Swapping side chains in a minibinder for a bacterial response regulatory domain

The target is a bacterial response regulatory domain-containing protein.

Target sequence: MKSKIILIAYQDDLWVRSLATFLHGLGYKVETAKMVSEMIRKVRKGHVRVVLLDDEMEGVKAFDLVPLFKKINERIQVIVISSEASLSLVKRLRETGIFYHAMKPVDLEEVKSAVECAFEKIERENLKEGFLPFLIPRRVPA

Starting binder, the first baseline: GAETEEDFEEFLEIAGDLYLVMFGIRFSSEDAVRRRLLRDEEVMRKWVRDLGVDAEEYLEWLKERVR

Structure prediction before any mutation:
């Protein structure tokens, strides 16, 4: 059975150790990246399906990074964890197609729930590709 | 060897992505990325160092592939 792999891509490391330890204790494989280059390399390798993304890395905003992730792997699920949330910023993030947006300080139970939902979505998509199209008739437009 | 060549080709793709997200620059070809990295040697060295790639070996590899 494939491990559920989470990438934590962060600038501010005050919260990352406790979050990584918590997720590891739940049975996830957790990888981290502090540099944009490291993050891109890990996303390009294709083993990561869920990214917990800080709102900025090396001066690059999350809303500029998410489109790149989707270009590399359109099925990747991104959860943004931000310290600021103006209405315009949140709207911009949502337009990129993120799975979830959470505020700092990090609520571990909130993140646990978001990650569980993200992997449930991934599992549903995997089942549809490998199994469901044959067994469930598609609607045919008249 | 072949492993090193794979790492250098991988970095070239990552460099294209880095230029896009950090500087807003898009390239039309791999050759354009190679030429830009040679012009931006300080930036190239930072990025390869961040990925644990030997900067002098990578620079030599780039020079051999630029036309």
């Amino acid at each position: 059975m494939k491990s559920k792999i989470i990438l934590i891509a962060y600038q501010d490391d005050l919260w990352v150790r406790s979050l990584a330890t918590f997720l590891h204790g739940l049975g996830y494989k957790v990888e981290t990246a502090k540099m944009v280059s490291e993050m891109i390399r890990k996303v390009r390798k294709g083993h990561v399906r869920v990214v917990l993304l800080d709102d900025e890395m090396e001066g690059v905003k999350a809303f500029d990074l998410v489109p790149l992730f989707k270009k590399i792997n359109e099925r990747i699920q991104v959860i943004v964890i931000s310290s600021e949330a103006s209405l315009s910023l949140v709207k911009r993030l949502r337009e990129t197609g993120i799975f979830y947006h959470a505020m700092k300080p990090v609520d571990l139970e909130e993140v646990k729930s978001a990650v569980e939902c993200a992997f449930e979505k991934i599992e549903r998509e995997n089942l549809k590709e490998g199994f469901l199209p044959f067994l469930i008739p598609r609607r045919v437009p008249a | 060897g072949a492993e090193t060549e794979e790492d250098f080709e991988e970095f070239l793709e990552i460099a294209g992505d880095l230029y896009l997200v950090m500087f807003g620059i898009r390239f039309s070809s791999e050759d354009a990325v190679r030429r830009r990295l040679l012009r931006d040697e300080e930036v190239m060295r930072k990025w390869v160092r961040d990925l644990g790639v030997d900067a002098e070996e990578y620079l030599e590899w780039l020079k051999e592939r630029v036309r």

Every structure and binding outcome described here is a computer prediction, not a measurement.

Problem: Binder Val43, in helix 3, makes no steady contact with the target. What does Val43Ile do?

Solution: Predicted binding is greatly reduced, and the baseline stays. Ile43 makes no steady contact either, yet the binder shifts on the target. The extra methyl group may disturb the binder's own packing.

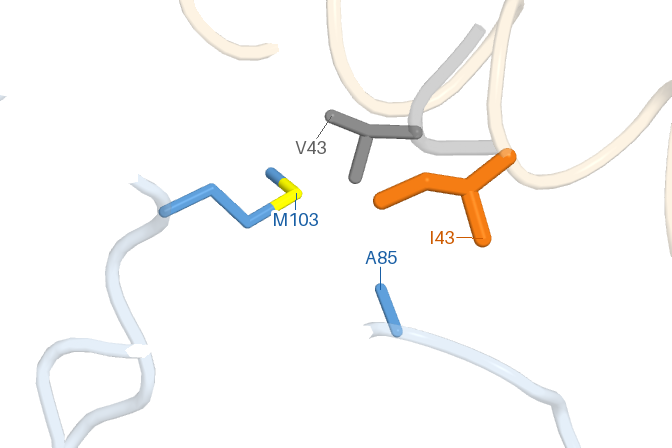
Val43Ile with the old binder laid onto the new pose, near target Ala85 and Met103 (old side chain gray, new orange, target residues blue). In every panel, a dashed line is a polar contact in that particular model; some don't hold up in repeat predictions, and the text doesn't count them.

Problem: Binder Arg65, in helix 4, has no lasting hold on the target. How does Arg65Asn fare?

Solution: Predicted binding is essentially unchanged, and the swap is not kept. Asn65 also stays clear of the target, so the lost charge probably matters little.

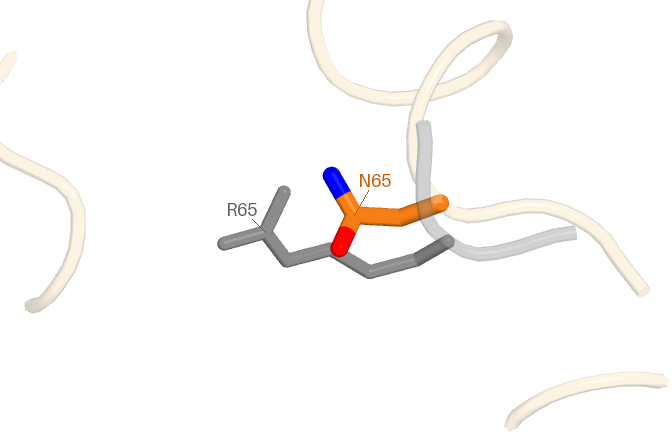
Arg65Asn, with no target residue close enough to draw.

Problem: Binder Asp17, in helix 1, lies against target Ile40 and Leu68 and forms a salt bridge with target Arg44. What follows from Asp17Val?

Solution: The swap is predicted to impair binding severely and is dropped. Val17 keeps both hydrophobic neighbors but cannot form the bridge. Binder Ile14 now touches Arg44, while binder Val21 loses target Leu65 and binder Met22 loses target Val36. The charge pair may help seat the whole helix.

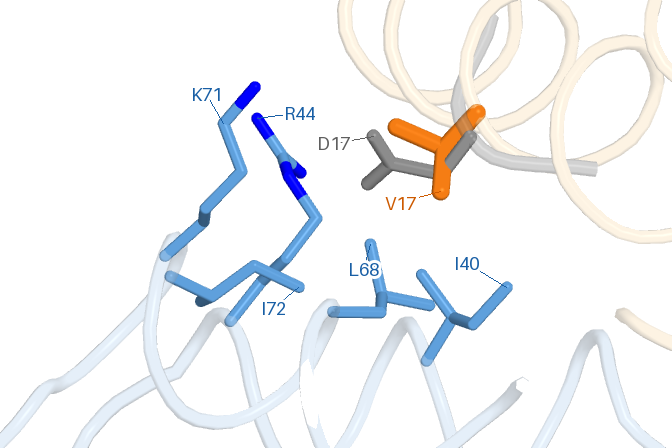
Asp17Val with target Ile40, Arg44, Leu68, Lys71 and Ile72.

Problem: Binder Ile14, in helix 1, rests on target Ile40 and Arg41. What happens with Ile14Glu?

Solution: Predicted binding falls sharply, with no reliable placement of the binder, so Ile14 stays. Glutamate could in principle pair with Arg41, but burying a charge against Ile40 probably costs more than that would repay.

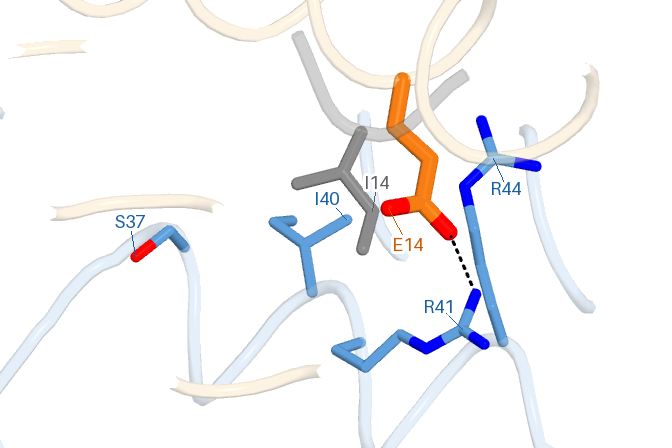
Ile14Glu with target Ser37, Ile40, Arg41 and Arg44.

Problem: Binder Leu51, in helix 3, touches target Ser37, Glu38 and Arg41, with a backbone hydrogen bond to Arg41. What is the effect of Leu51Asp?

Solution: This candidate is predicted to impair binding greatly and is set aside. Its position on the target becomes uncertain. Aspartate probably covers this patch less well than leucine, and it brings a like charge toward Glu38.

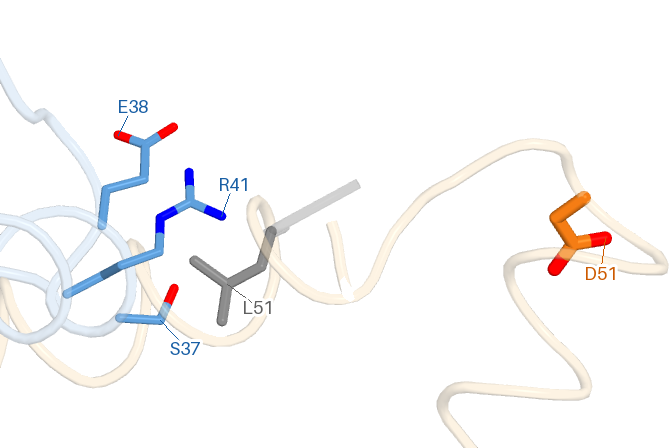
Leu51Asp, laid onto the earlier design's pose, with target Ser37, Glu38 and Arg41.

Problem: Binder Arg26 sits in a loop, without steady target contact. What does Arg26Thr change?

Solution: Predicted binding is improved, and this candidate becomes the baseline. Thr26 does not engage the target either, so its contacts offer no explanation. It may suit the loop better, or removing a positive charge may help near a target face rich in arginine and lysine.

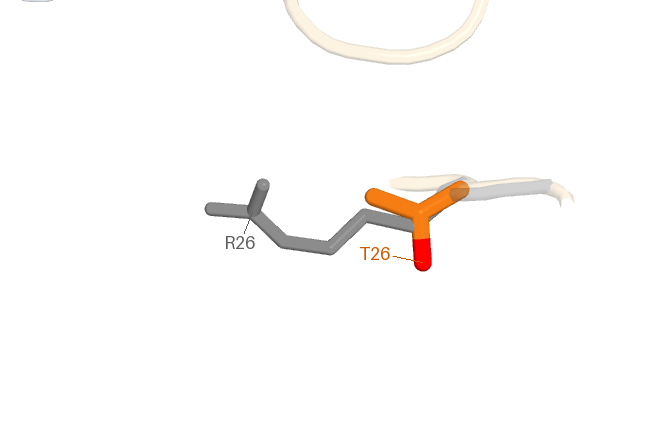
Arg26Thr, with no target residue within drawing range.

Problem: In binder helix 1, Asp17 meets target Ile40, Leu68 and Arg44; Leu18 meets target Val36, Ser37 and Ile40; and Met22 meets target Val36 and Glu58. How does Asp17Leu/Leu18Ile/Met22Gln compare?

Solution: Predicted binding is much reduced, and none of the swaps is kept. Leu17 adds target Ile72 but gives up the Arg44 bridge. Ile18 retains only Ser37, and Gln22 touches target Val60 instead of methionine's partners. Binder Glu10 trades a bridge with target Lys45 for one with Arg44, binder Ile14 gains Arg44, and binder Val21 loses target Leu65. The result echoes Asp17Val, though no single swap can be blamed.

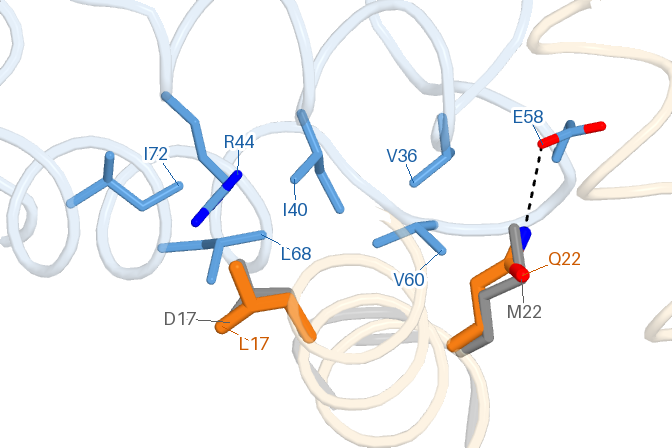
Asp17Leu and Met22Gln with target Val36, Ile40, Arg44, Glu58, Val60, Leu68 and Ile72.

Problem: Binder Asp17 pairs with target Arg44 beside target Ile40 and Leu68. What does Asp17Glu, one carbon longer, do?

Solution: It is predicted to impair binding, so aspartate stays. Glu17 keeps the same partners, including the salt bridge. Elsewhere, binder Ile14 picks up Arg44 and binder Glu10 loses its bridge to target Lys45. Length seems to matter as well as charge, perhaps because a longer acid nudges neighboring side chains out of place.

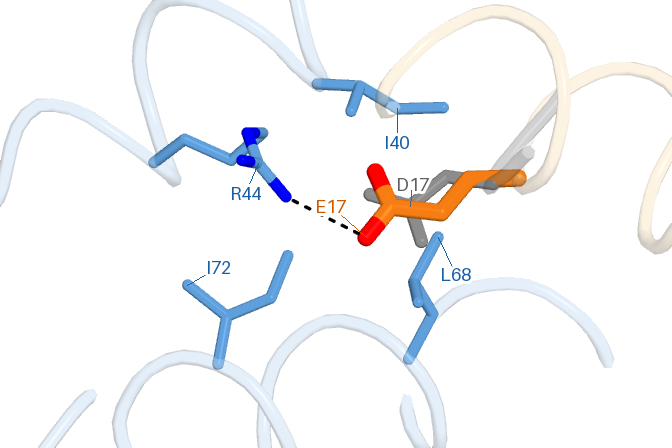
Asp17Glu with target Ile40, Arg44, Leu68 and Ile72.

Problem: Binder Ile14 contacts target Ile40 and Arg41, binder Asp17 contacts target Ile40, Arg44 and Leu68, and binder Leu51 contacts target Ser37, Glu38 and Arg41. What comes of Ile14Met/Asp17Ser/Leu51Tyr?

Solution: Predicted binding drops steeply, and the baseline holds. No dependable arrangement of the complex emerges. Losing the acid at 17 while reshaping two hydrophobic side chains may be too much, but their separate effects are unknown.

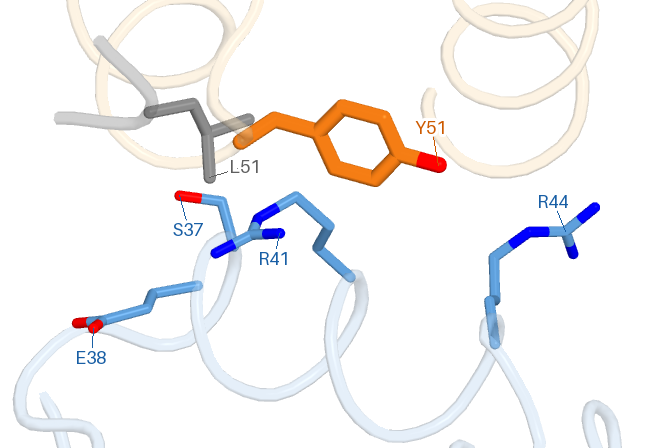
Leu51Tyr with target Ser37, Glu38, Arg41 and Arg44.

Problem: Binder Glu64, in helix 4, has no regular partner on the target. What does the charge reversal Glu64Arg do?

Solution: Predicted binding stays about the same, and Glu64 is retained. Arg64 finds no partner either. The indifference to charge here suggests that overall charge alone does not explain the Arg26Thr result.

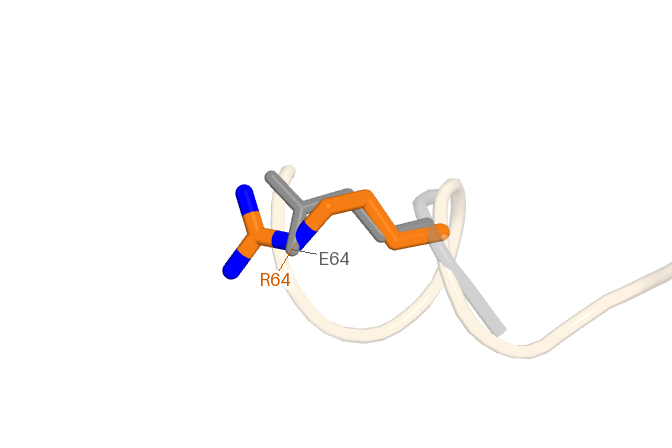
Glu64Arg, with no target residue near enough to show.

Problem: Binder Ile14 covers target Ile40 and Arg41. How does the neutral, polar swap Ile14Gln fare?

Solution: Predicted binding is strongly reduced, and the candidate is discarded. As with glutamate, the binder cannot be placed with confidence. The trouble therefore seems to go beyond charge, since a long polar side chain is a poor match for Ile40.

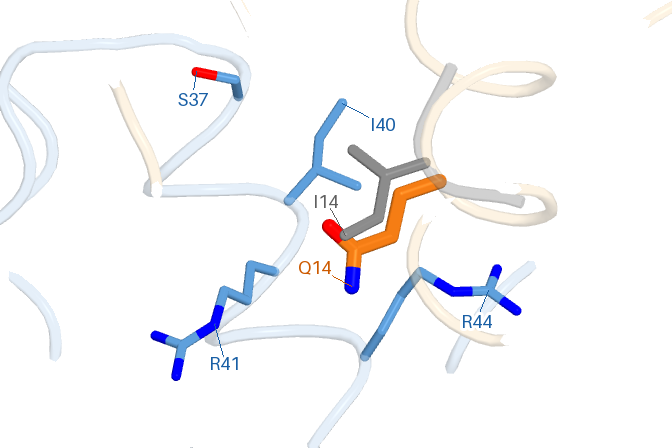
Ile14Gln with target Ser37, Ile40, Arg41 and Arg44.

Problem: At the same site, where binder Ile14 meets target Ile40 and Arg41, what does the aromatic swap Ile14Phe do?

Solution: It is predicted to impair binding heavily and is not adopted. Phe14 touches Ile40 and target Arg44, while binder Asp17 loses both and pairs with target Lys71 instead. Binder Glu10 gains a bridge to Arg41, and binder Leu51 loses target Glu38. The ring probably crowds out Asp17, so hydrophobicity alone is not enough.

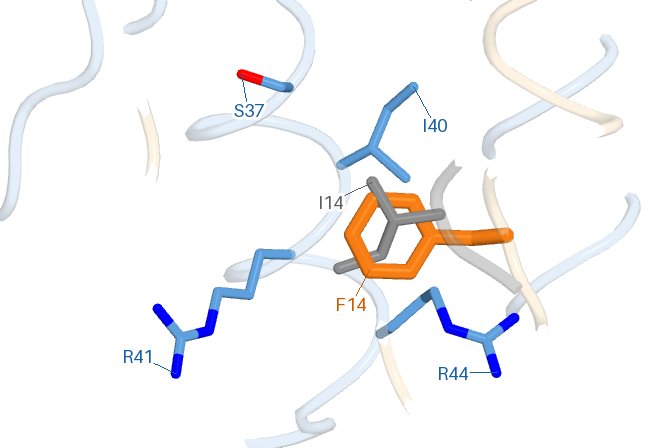
Ile14Phe with target Ser37, Ile40, Arg41 and Arg44.

Problem: Binder Val48, in helix 3, forms no steady target contact. What is the result of Val48Ala?

Solution: The swap is predicted to improve binding and joins Thr26 in the baseline. Ala48 makes no steady contact, and binder Leu51 loses target Glu38, so the contacts do not account for the gain. Alanine favors helices more than valine does and may steady helix 3.

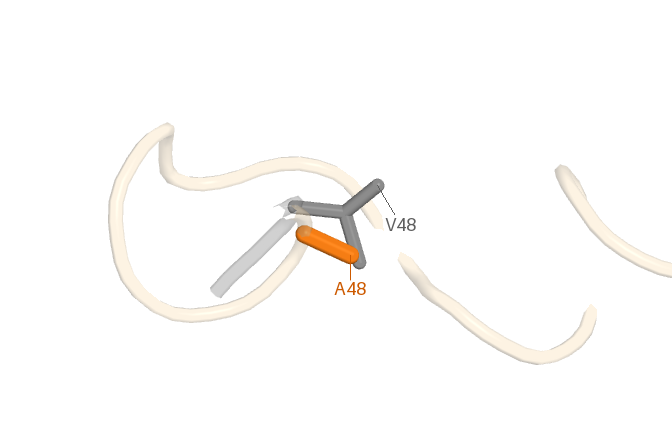
Val48Ala, with no target residue close enough to appear.

Problem: Binder Ile14 still sits on target Ile40 and Arg41. What does Ile14Val do?

Solution: Predicted binding is practically unchanged, so the baseline keeps isoleucine. Val14 holds the same partners. A compact, branched hydrophobic side chain appears to be what this spot needs, with the extra methyl group optional.

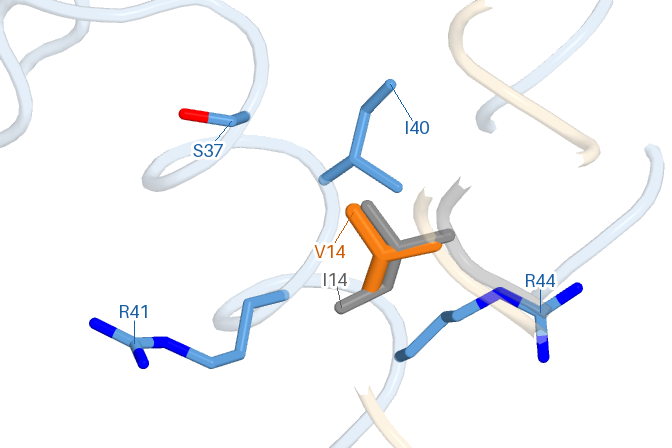
Ile14Val with target Ser37, Ile40, Arg41 and Arg44.

Problem: Binder Ile14 touches target Ile40 and Arg41, binder Leu18 touches target Val36, Ser37 and Ile40, and binder Asp31, in helix 2, has no steady target contact. What happens with Ile14Val/Leu18Ala/Asp31Asn?

Solution: Predicted binding is improved, and all three swaps enter the baseline. Val14 adds Ser37 to its partners, Ala18 only grazes Ile40, and Asn31 stays off the target. Binder Trp47 now reaches Ser37, binder Glu13 leans on target Arg44, and binder Asp17 adds a bridge to target Lys71. Smaller side chains may let the helices settle closer. Ile14Val alone makes little difference, so the gain presumably needs at least one of the other swaps, but neither is tested alone.

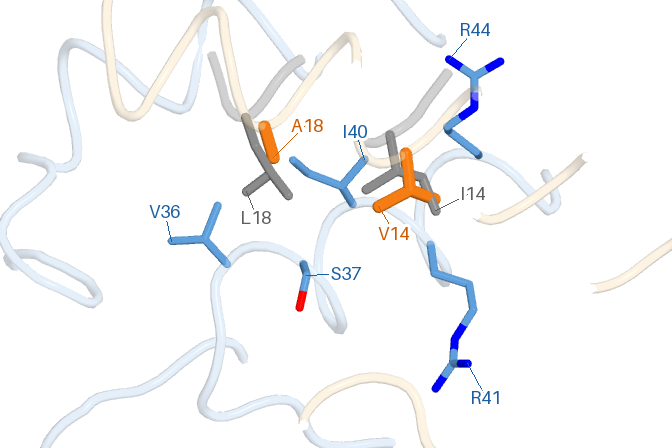
Ile14Val and Leu18Ala with target Val36, Ser37, Ile40, Arg41 and Arg44.

Problem: Binder Trp47, in helix 3, lies against target Ser37, while binder Glu60 and Glu64, in helix 4, make no steady target contact. How does Trp47Phe/Glu60Ser/Glu64Arg fare?

Solution: The combination is predicted to impair binding greatly, and the baseline stands. The complex has no trustworthy predicted arrangement. Glu64Arg makes little difference on an earlier baseline, which points toward the other two swaps. Tryptophan may support both the Ser37 contact and the binder's core, though its role is not isolated.

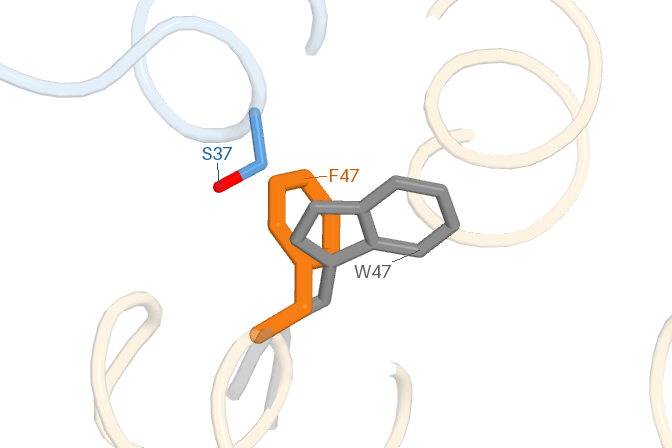
Trp47Phe, laid onto the earlier design's pose, with target Ser37.

The best design overall carries Ile14Val/Leu18Ala/Arg26Thr/Asp31Asn/Val48Ala. Its predicted binding is greatly improved over the start, and its interface is modelled with confidence.

Final binder: GAETEEDFEEFLEVAGDAYLVMFGITFSSENAVRRRLLRDEEVMRKWARDLGVDAEEYLEWLKERVR

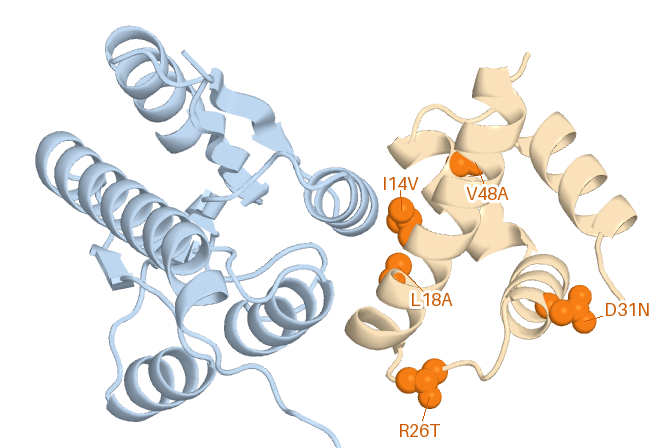
The whole final complex, with the target pale blue, the binder pale orange and side chains that differ from the start as orange spheres.

The predictions favor a binder that presents helices 1 and 3 to the target's surface around Ser37, Ile40, Arg41 and Arg44. Binder position 14 does best with valine or isoleucine against Ile40, and position 17 with aspartate, which pairs with target Arg44 and Lys71. Position 51 favors leucine over aspartate beside Ser37 and Arg41. Alanine at 18 and tryptophan at 47 belong to the best design, although the evidence for each comes from combined swaps.

Around this center, binder Glu10 and Glu13 pair with target Lys45 and Arg44, and binder Val21 and Met22 cover target Leu65, Leu68 and Val36. Binder Lys46 pairs with target Glu58, and binder Asp50 touches target Met35 and hydrogen-bonds to Ser37, despite a like charge near Glu58. None of these binder positions is tested alone.

The predictions argue against polar or bulky side chains at binder position 14, removing or lengthening the acid at 17, an acid at 51, and isoleucine at 43. They favor threonine at 26 and alanine at 48, which suggests that a good fit to this target also depends on residues that shape the binder without touching the target.